Engineer: The target is a putative restriction endonuclease domain-containing protein from Chthoniobacter, possibly just one domain of it.

Target sequence: MSVLHAPTYRLTVGKYEEVGRAGILNERVRVELLNGKIVVKAPLGYRHATAMNRLTKFFVQRANERFIVTPGNPFILDECSEPQPDLCLADTAIDTQGHHAGPEQIFLVIEVSDSTVAYDRKDKGPAYARNHVGEYWLLNLADNALEVFRSPGVDGYRESLVLSADEKVAPLSFPDLTLRVGDFLP

Starting minibinder sequence: MSDEEIRKILKAFLELDEELTPEEQDEVIDKLLKYYNSGGKPGVLKFNFPGGKQIVLYVDKPIIILEIIQ

Computed backbone of the complex, before any changes:
């Protein structure tokens, strides 16, 4: 005896974007689509902005044409997910292709978290991993640490480490870009 | 986030569901705002409608997650 399941309709990127095109959403409250769910987040604070400024400066100054730094831009992660990561290091091709980046074009996703650490670790991280985003950094302002996730798989990243302010790391794709965690903590 | 900002955003997405009346949309949002403003624990609000339709709101302040299940 087989059981017929009723179709489950998840909110798609297309439907999500229809709401955005209607001009209903304002720019202060942050909204994104993840796994067919609408995520609504409070506006960012000054500590987040400071960390973002420092990360952006560091990577832009050192890109040397190898990647584009994308600040707060949405990208199409899968058919039901359009996140807005705080910062990505992305393939330079996205500058001229005429459409949003896909996950294969992302070298590194960085989320800067103060009040949203659980969401960024438990919801966004696994979604990035499942879609083969090769490396994910969570700059945890609540704990003054950098959480680094690598080796993406269907159940999340298989490797993780937590770095204190005194420790250093570089992106897998750009091993010359060694940074000290504490330099980006506000 | 203000109550007005939360209502505006959630109503915009709930309106995608043609079977919900404006009154039903506002009732869902009113109950969400009461819970959100209670300052309490993370929680889940579930609203069941005919035909197996369900609106689920996950609240972990300052994050709200809306799921529409049909």

Analyst: Every structure and every verdict on binding here comes from computation, with no experimental measurement behind it.

Engineer: The first mutant makes P22->E and P62->S in the binder. P22, in helix 2, has no lasting target contact, while loop residue P62 rests against target A42 and S115. What happens?

Analyst: It is a predicted gain, and becomes the parent sequence. S62 forms a backbone hydrogen bond with target A42 and a hydrogen bond to S115, and binder I63 picks up target V39 and K41. E22 makes no lasting contact. A small polar residue plausibly suits this spot, though the two edits are not separated.

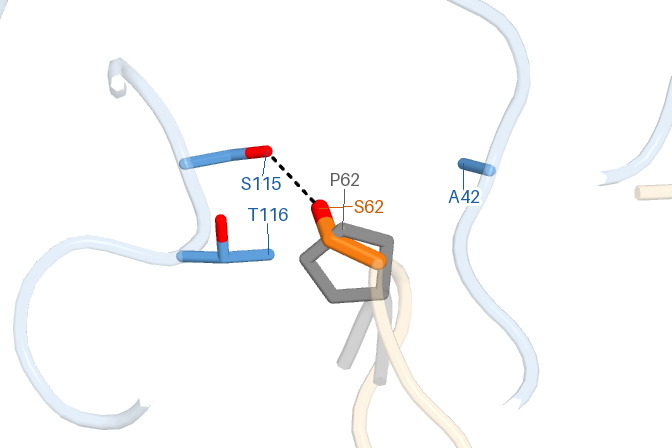
P62->S beside target A42, S115 and T116, with the old side chain gray, the new one orange and target residues blue. Each close-up shows one of several predicted models, with close polar atoms joined by dashes; the description keeps to bonds found in a majority of the models.

Engineer: Next are M1->Y and Q70->M, at the binder's ends. M1 lies against target V29, K41 and A42, and Q70 grazes T8 and Y9.

Analyst: That mutant is inferior by the score. Y1 reaches target P43 and hydrogen bonds to the backbone of R30 and K41, while M70 only brushes T8. Binder E5 and I9 lose target V29 and V31, respectively, so the ring may unsettle helix 1.

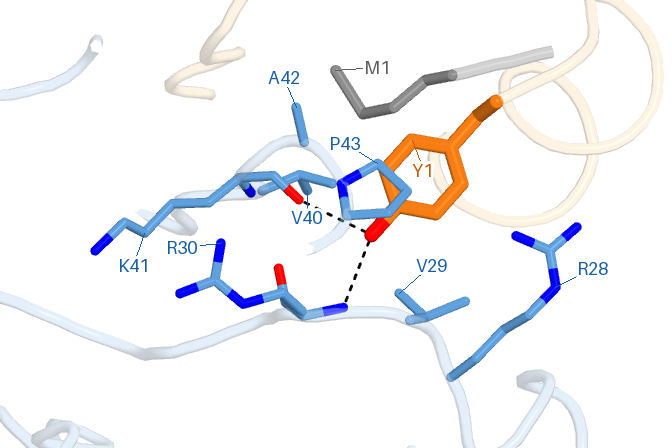
M1->Y with target V29, R30, K41, A42 and P43.

Engineer: What about F13->W with K61->R? F13, in helix 1, nestles among target Y16, V19, V31 and I38. Loop residue K61 skims A42.

Analyst: The result is a large predicted loss. W13 keeps those neighbors and adds target L11, and R61 still skims A42. The contacts don't explain the drop, although tryptophan may be too bulky for this hydrophobic pocket.

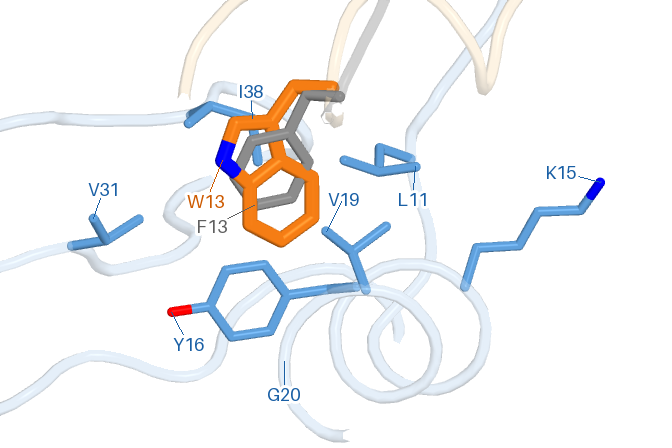
F13->W among target L11, Y16, V19, V31 and I38.

Engineer: Now S62->T and I65->V. S62 bonds to target A42 and S115, and I65, in strand 3, touches K37, V39 and Y119.

Analyst: The pair is predicted to be deleterious. T62 keeps the A42 bond and hydrogen bonds to the backbone of S115, but the shorter V65 misses Y119. Binder I63 also loses target T116, and M1 trades V29 and A42 for V40. Thinner hydrophobic coverage may be the cost.

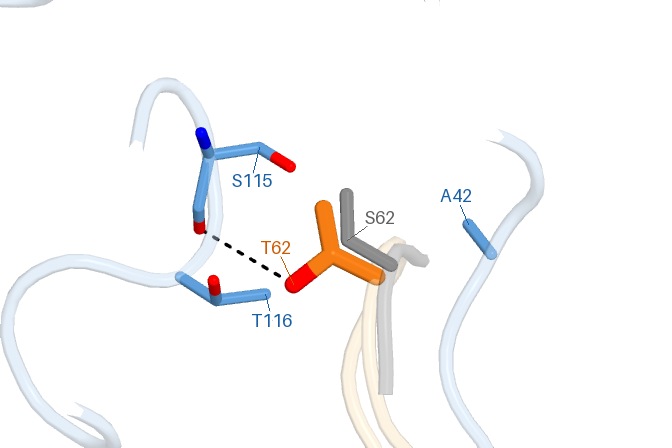
S62->T beside target A42, S115 and T116.

Engineer: Suppose S62->T, at that same A42 and S115 site, comes with I68->R. I68, in strand 3, only brushes target Y9.

Analyst: That gives a large predicted loss. R68 settles against Y9, and T62 touches S115 without a hydrogen bond. Binder I63 again loses target T116, suggesting that threonine's extra methyl disturbs this corner. Arginine's charge may add to the penalty.

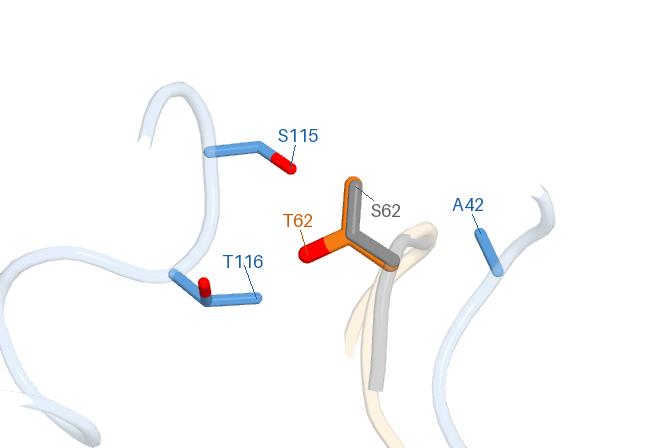
S62->T with target A42, S115 and T116.

Engineer: How do E5->D and F13->E fare? E5, in helix 1, forms a salt bridge with target R28 and touches V29. F13 occupies the hydrophobic pocket.

Analyst: They are far inferior by the score. D5 retains both contacts. E13 finds a salt bridge with target R21 and keeps I38, but gives up Y16, V19 and V31. A new charge pair apparently cannot replace a buried ring.

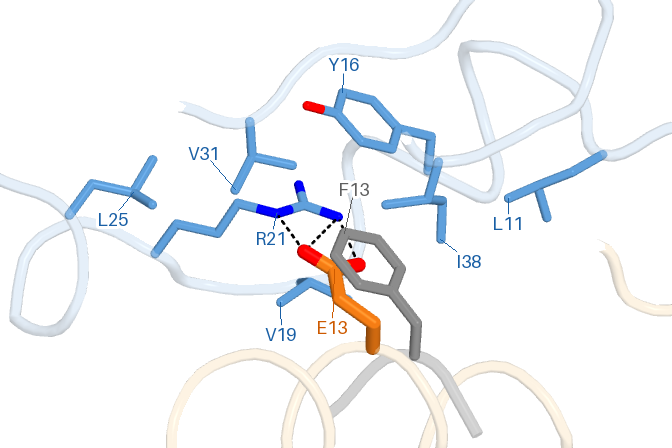
F13->E among target Y16, V19, R21, V31 and I38.

Engineer: Another mutant combines F13->E in that pocket with I64->L. The backbone of I64, in strand 3, hydrogen bonds to target V40.

Analyst: It is predicted to be strongly deleterious. No reliable binding pose emerges, so there are no new contacts to read. Putting a carboxylate into the pocket is the likelier culprit, but leucine's effect is unresolved.

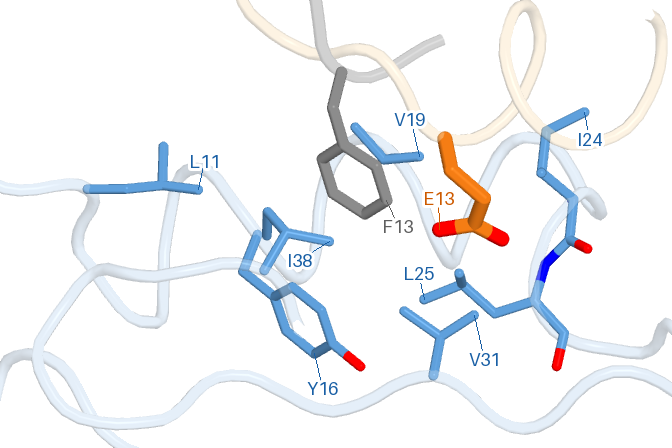
F13->E overlaid on the parent's pose, near target Y16, V19, V31 and I38.

Engineer: And I64->S with E67->W? I64 has that backbone bond to target V40, while E67, further along the strand, lies against K37.

Analyst: A large predicted loss follows, with the binder's placement uncertain. Serine can make the same backbone bond but favors strands less than isoleucine, and tryptophan removes a negative charge beside target K37. Either could matter.

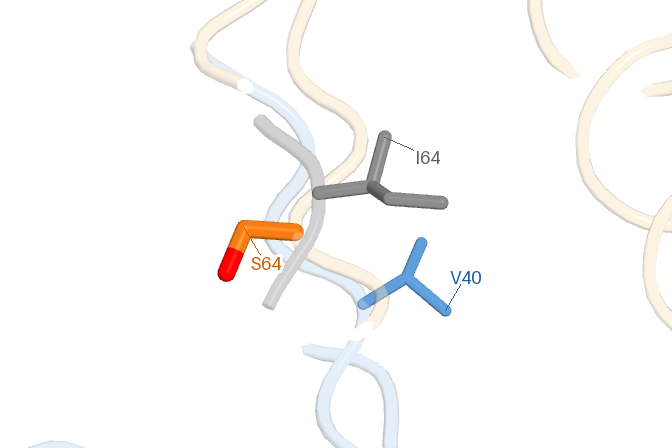
I64->S overlaid on the parent's pose, beside target V40.

Engineer: Then come L66->E and E67->L. L66 meets target I38 through both a backbone hydrogen bond and nonpolar contact, and E67 touches K37.

Analyst: This mutant is far inferior by the score and lacks a dependable pose. The swap probably mismatches both sites, placing an acid by hydrophobic I38 and a hydrocarbon by charged K37.

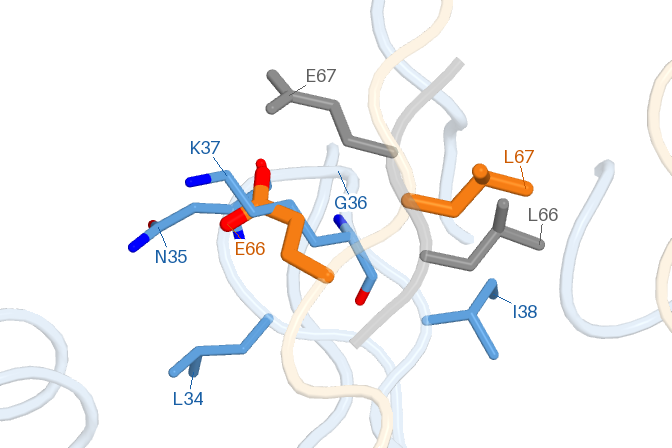
L66->E and E67->L overlaid on the parent's pose, near target K37 and I38.

Engineer: What of I63->V and E67->R? I63, in strand 3, contacts target V39, K41, T116 and Y119, and E67 sits by K37.

Analyst: Together they are predicted to be strongly deleterious, and the complex cannot be modelled with confidence. Valine may underfill its site, while arginine could repel target K37. Each E67 replacement comes with another edit, so its own share is unknown.

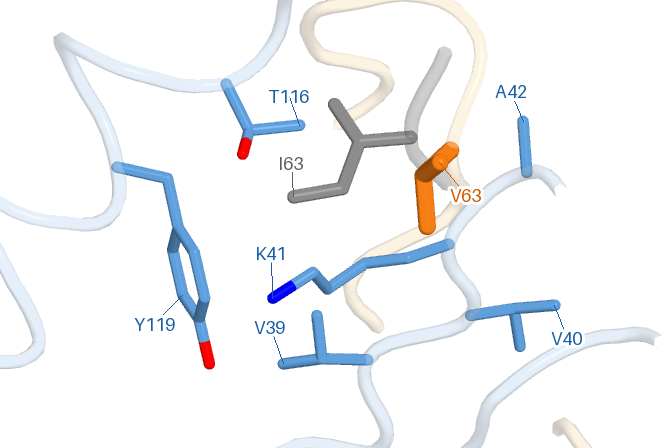
I63->V overlaid on the parent's pose, among target V39, K41, T116 and Y119.

Engineer: Consider F13->M and I65->E. F13 touches target Y16, V19, V31 and I38, and I65 covers K37, V39 and Y119.

Analyst: The predicted loss is large. M13 reaches only target I38 and V40. E65 forms a salt bridge with K37 and keeps V39, but loses Y119 and sits near the like charge of target D123. Both sites seem to prefer their original hydrophobic shapes.

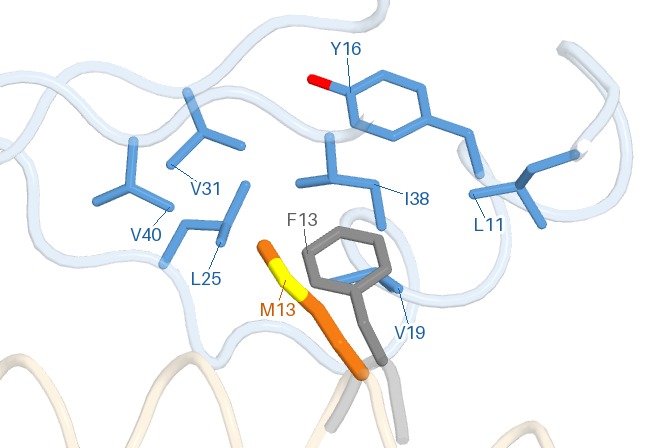
F13->M with target Y16, V19, V31, I38 and V40.

Engineer: Next, M1->L and I9->F. M1 touches target V29, K41 and A42, while I9, in helix 1, meets V29, V31 and V40.

Analyst: By the score, that is far inferior. L1 retains only A42 and F9 only V40, so both leave target V29. The ring may fit poorly among the valines, and leucine may lack methionine's reach.

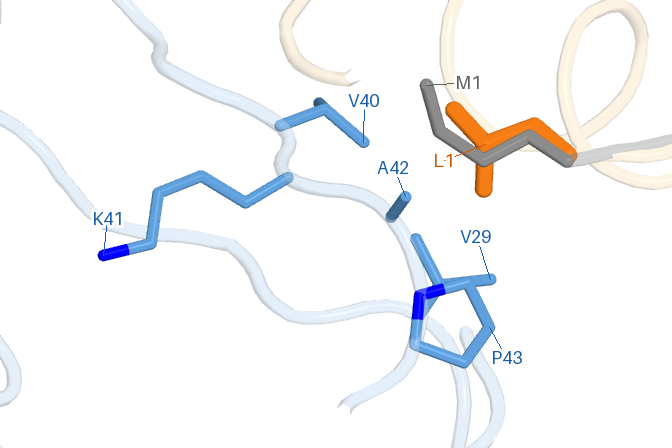
M1->L near target V29, K41 and A42.

Engineer: How about L10->F and I68->M? L10, in helix 1, grazes target V40, and I68 grazes Y9.

Analyst: They are predicted to be beneficial, and this mutant becomes the parent sequence. F10 now rests against V40 and M68 against Y9, while binder L16 gains target L11. Longer or larger nonpolar side chains probably close gaps at both sites, though neither edit can claim the credit alone.

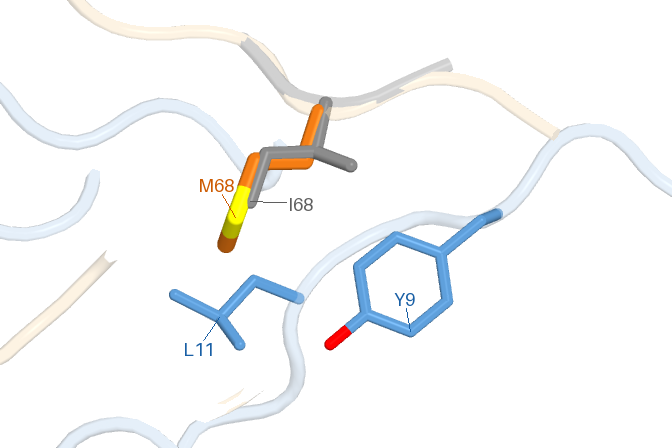
I68->M beside target Y9 and L11.

Engineer: From there, take K8->I and F10->Y. K8, in helix 1, just reaches target I24, and F10 lies against V40.

Analyst: This is a predicted loss. I8 still only grazes I24, and Y10 keeps V40. However, binder M1 and E5 both lose target V29, and M1 loses A42 too. The binder's N-terminal end may shift, but the contacts don't show why.

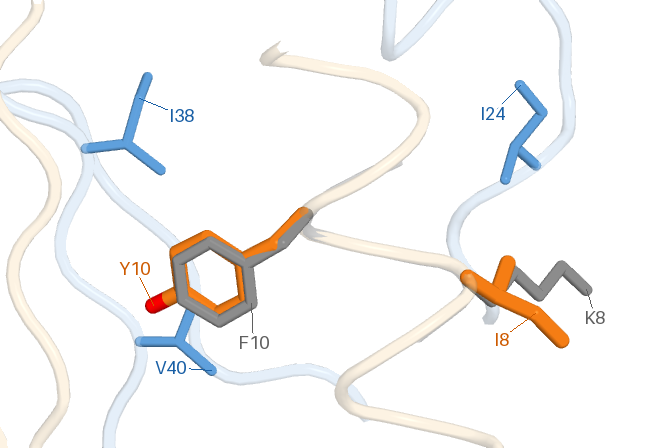
F10->Y and K8->I near target I24, I38 and V40.

Engineer: What do E5->G and F10->M do? E5 pairs with target R28 and touches V29, while F10 covers V40.

Analyst: They leave the mutant inferior by the score. G5 loses both partners and merely skims target E27. M10 keeps V40, but binder M68 leaves target Y9. The missing salt bridge and glycine's weak helix preference are plausible causes.

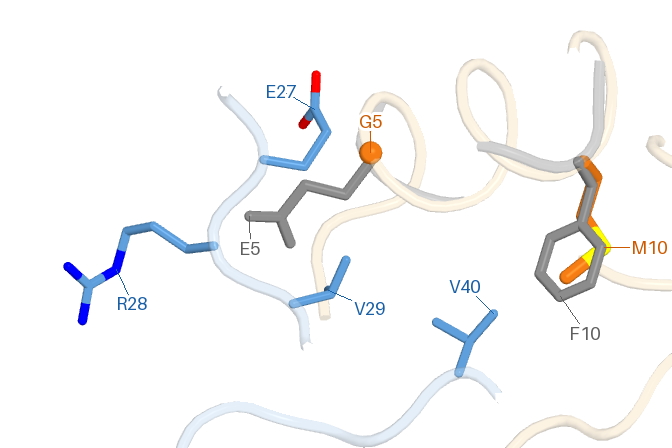
E5->G and F10->M with target E27, R28, V29 and V40.

Engineer: Now K61->N and S62->P. K61 brushes target A42, and S62 hydrogen bonds to A42 and S115.

Analyst: The combination is predicted to be deleterious. N61 has no lasting contact. P62 keeps the backbone bond to A42 but loses the hydrogen bond to S115, and binder I63 loses target V39. That supports a role for serine's hydroxyl.

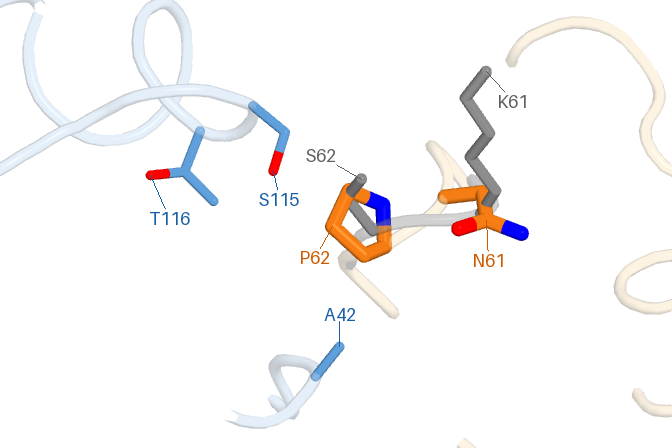
S62->P and K61->N beside target A42, S115 and T116.

Engineer: And F10->H with F13->V? F10 touches target V40, and F13 sits among Y16, V19, V31 and I38.

Analyst: These bring a large predicted loss, with no trustworthy pose. Histidine is more polar and valine much smaller, so helix 1 probably loses much of its hydrophobic footing.

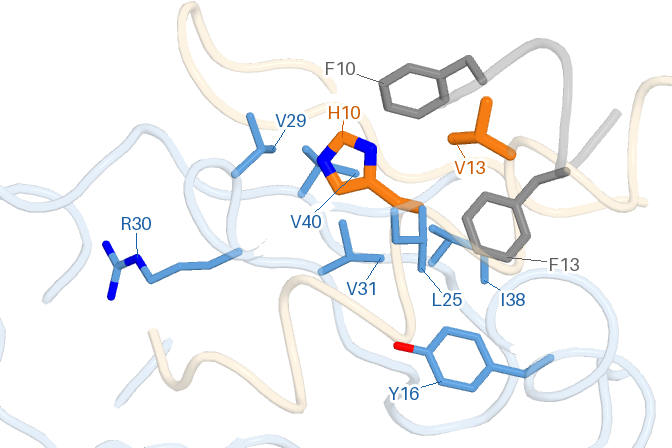
F13->V and F10->H overlaid on the parent's pose, near target Y16, V31, I38 and V40.

Engineer: Which design is best overall?

Analyst: The one carrying L10->F, P22->E, P62->S and I68->M. It is far superior to the start by the score, with a confidently predicted interface.

Final sequence: MSDEEIRKIFKAFLELDEELTEEEQDEVIDKLLKYYNSGGKPGVLKFNFPGGKQIVLYVDKSIIILEMIQ

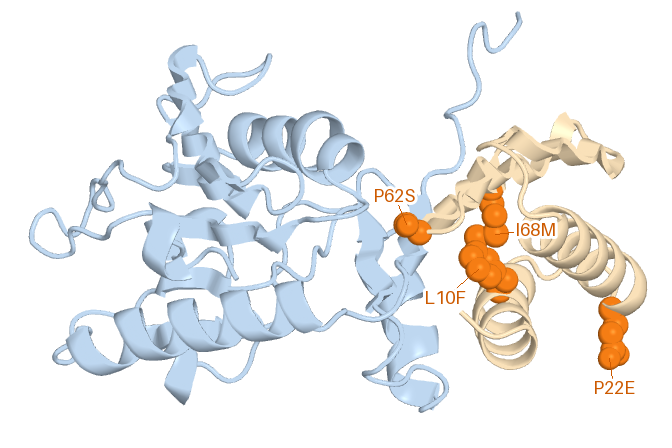
The final complex, with the target pale blue, the binder pale orange and side chains that differ from the start as orange spheres.

Engineer: What does this target want from a binder?

Analyst: The predictions favor a hydrophobic helix alongside a strand that pairs with the target's own. On the helix, they favor F13 in the pocket of target Y16, V19, V31 and I38, with I9 among the valines and F10 against V40. Nearby, flexible M1 covers target V29 and A42, and acidic E5 pairs with R28.

Along the strand, binder S62, I64 and L66 make backbone bonds to target A42, V40 and I38, and serine also bonds to S115. The preferred side chains are isoleucines at 63 and 65 reaching target Y119, leucine at 66, glutamate at 67 for a salt bridge with K37, and methionine at 68 against Y9.

The predictions argue against resizing F13, shortening those isoleucines, using threonine or proline at 62, and putting charges into hydrophobic sites, even when a salt bridge forms. Because the edits come in pairs, these single-position preferences remain inferences.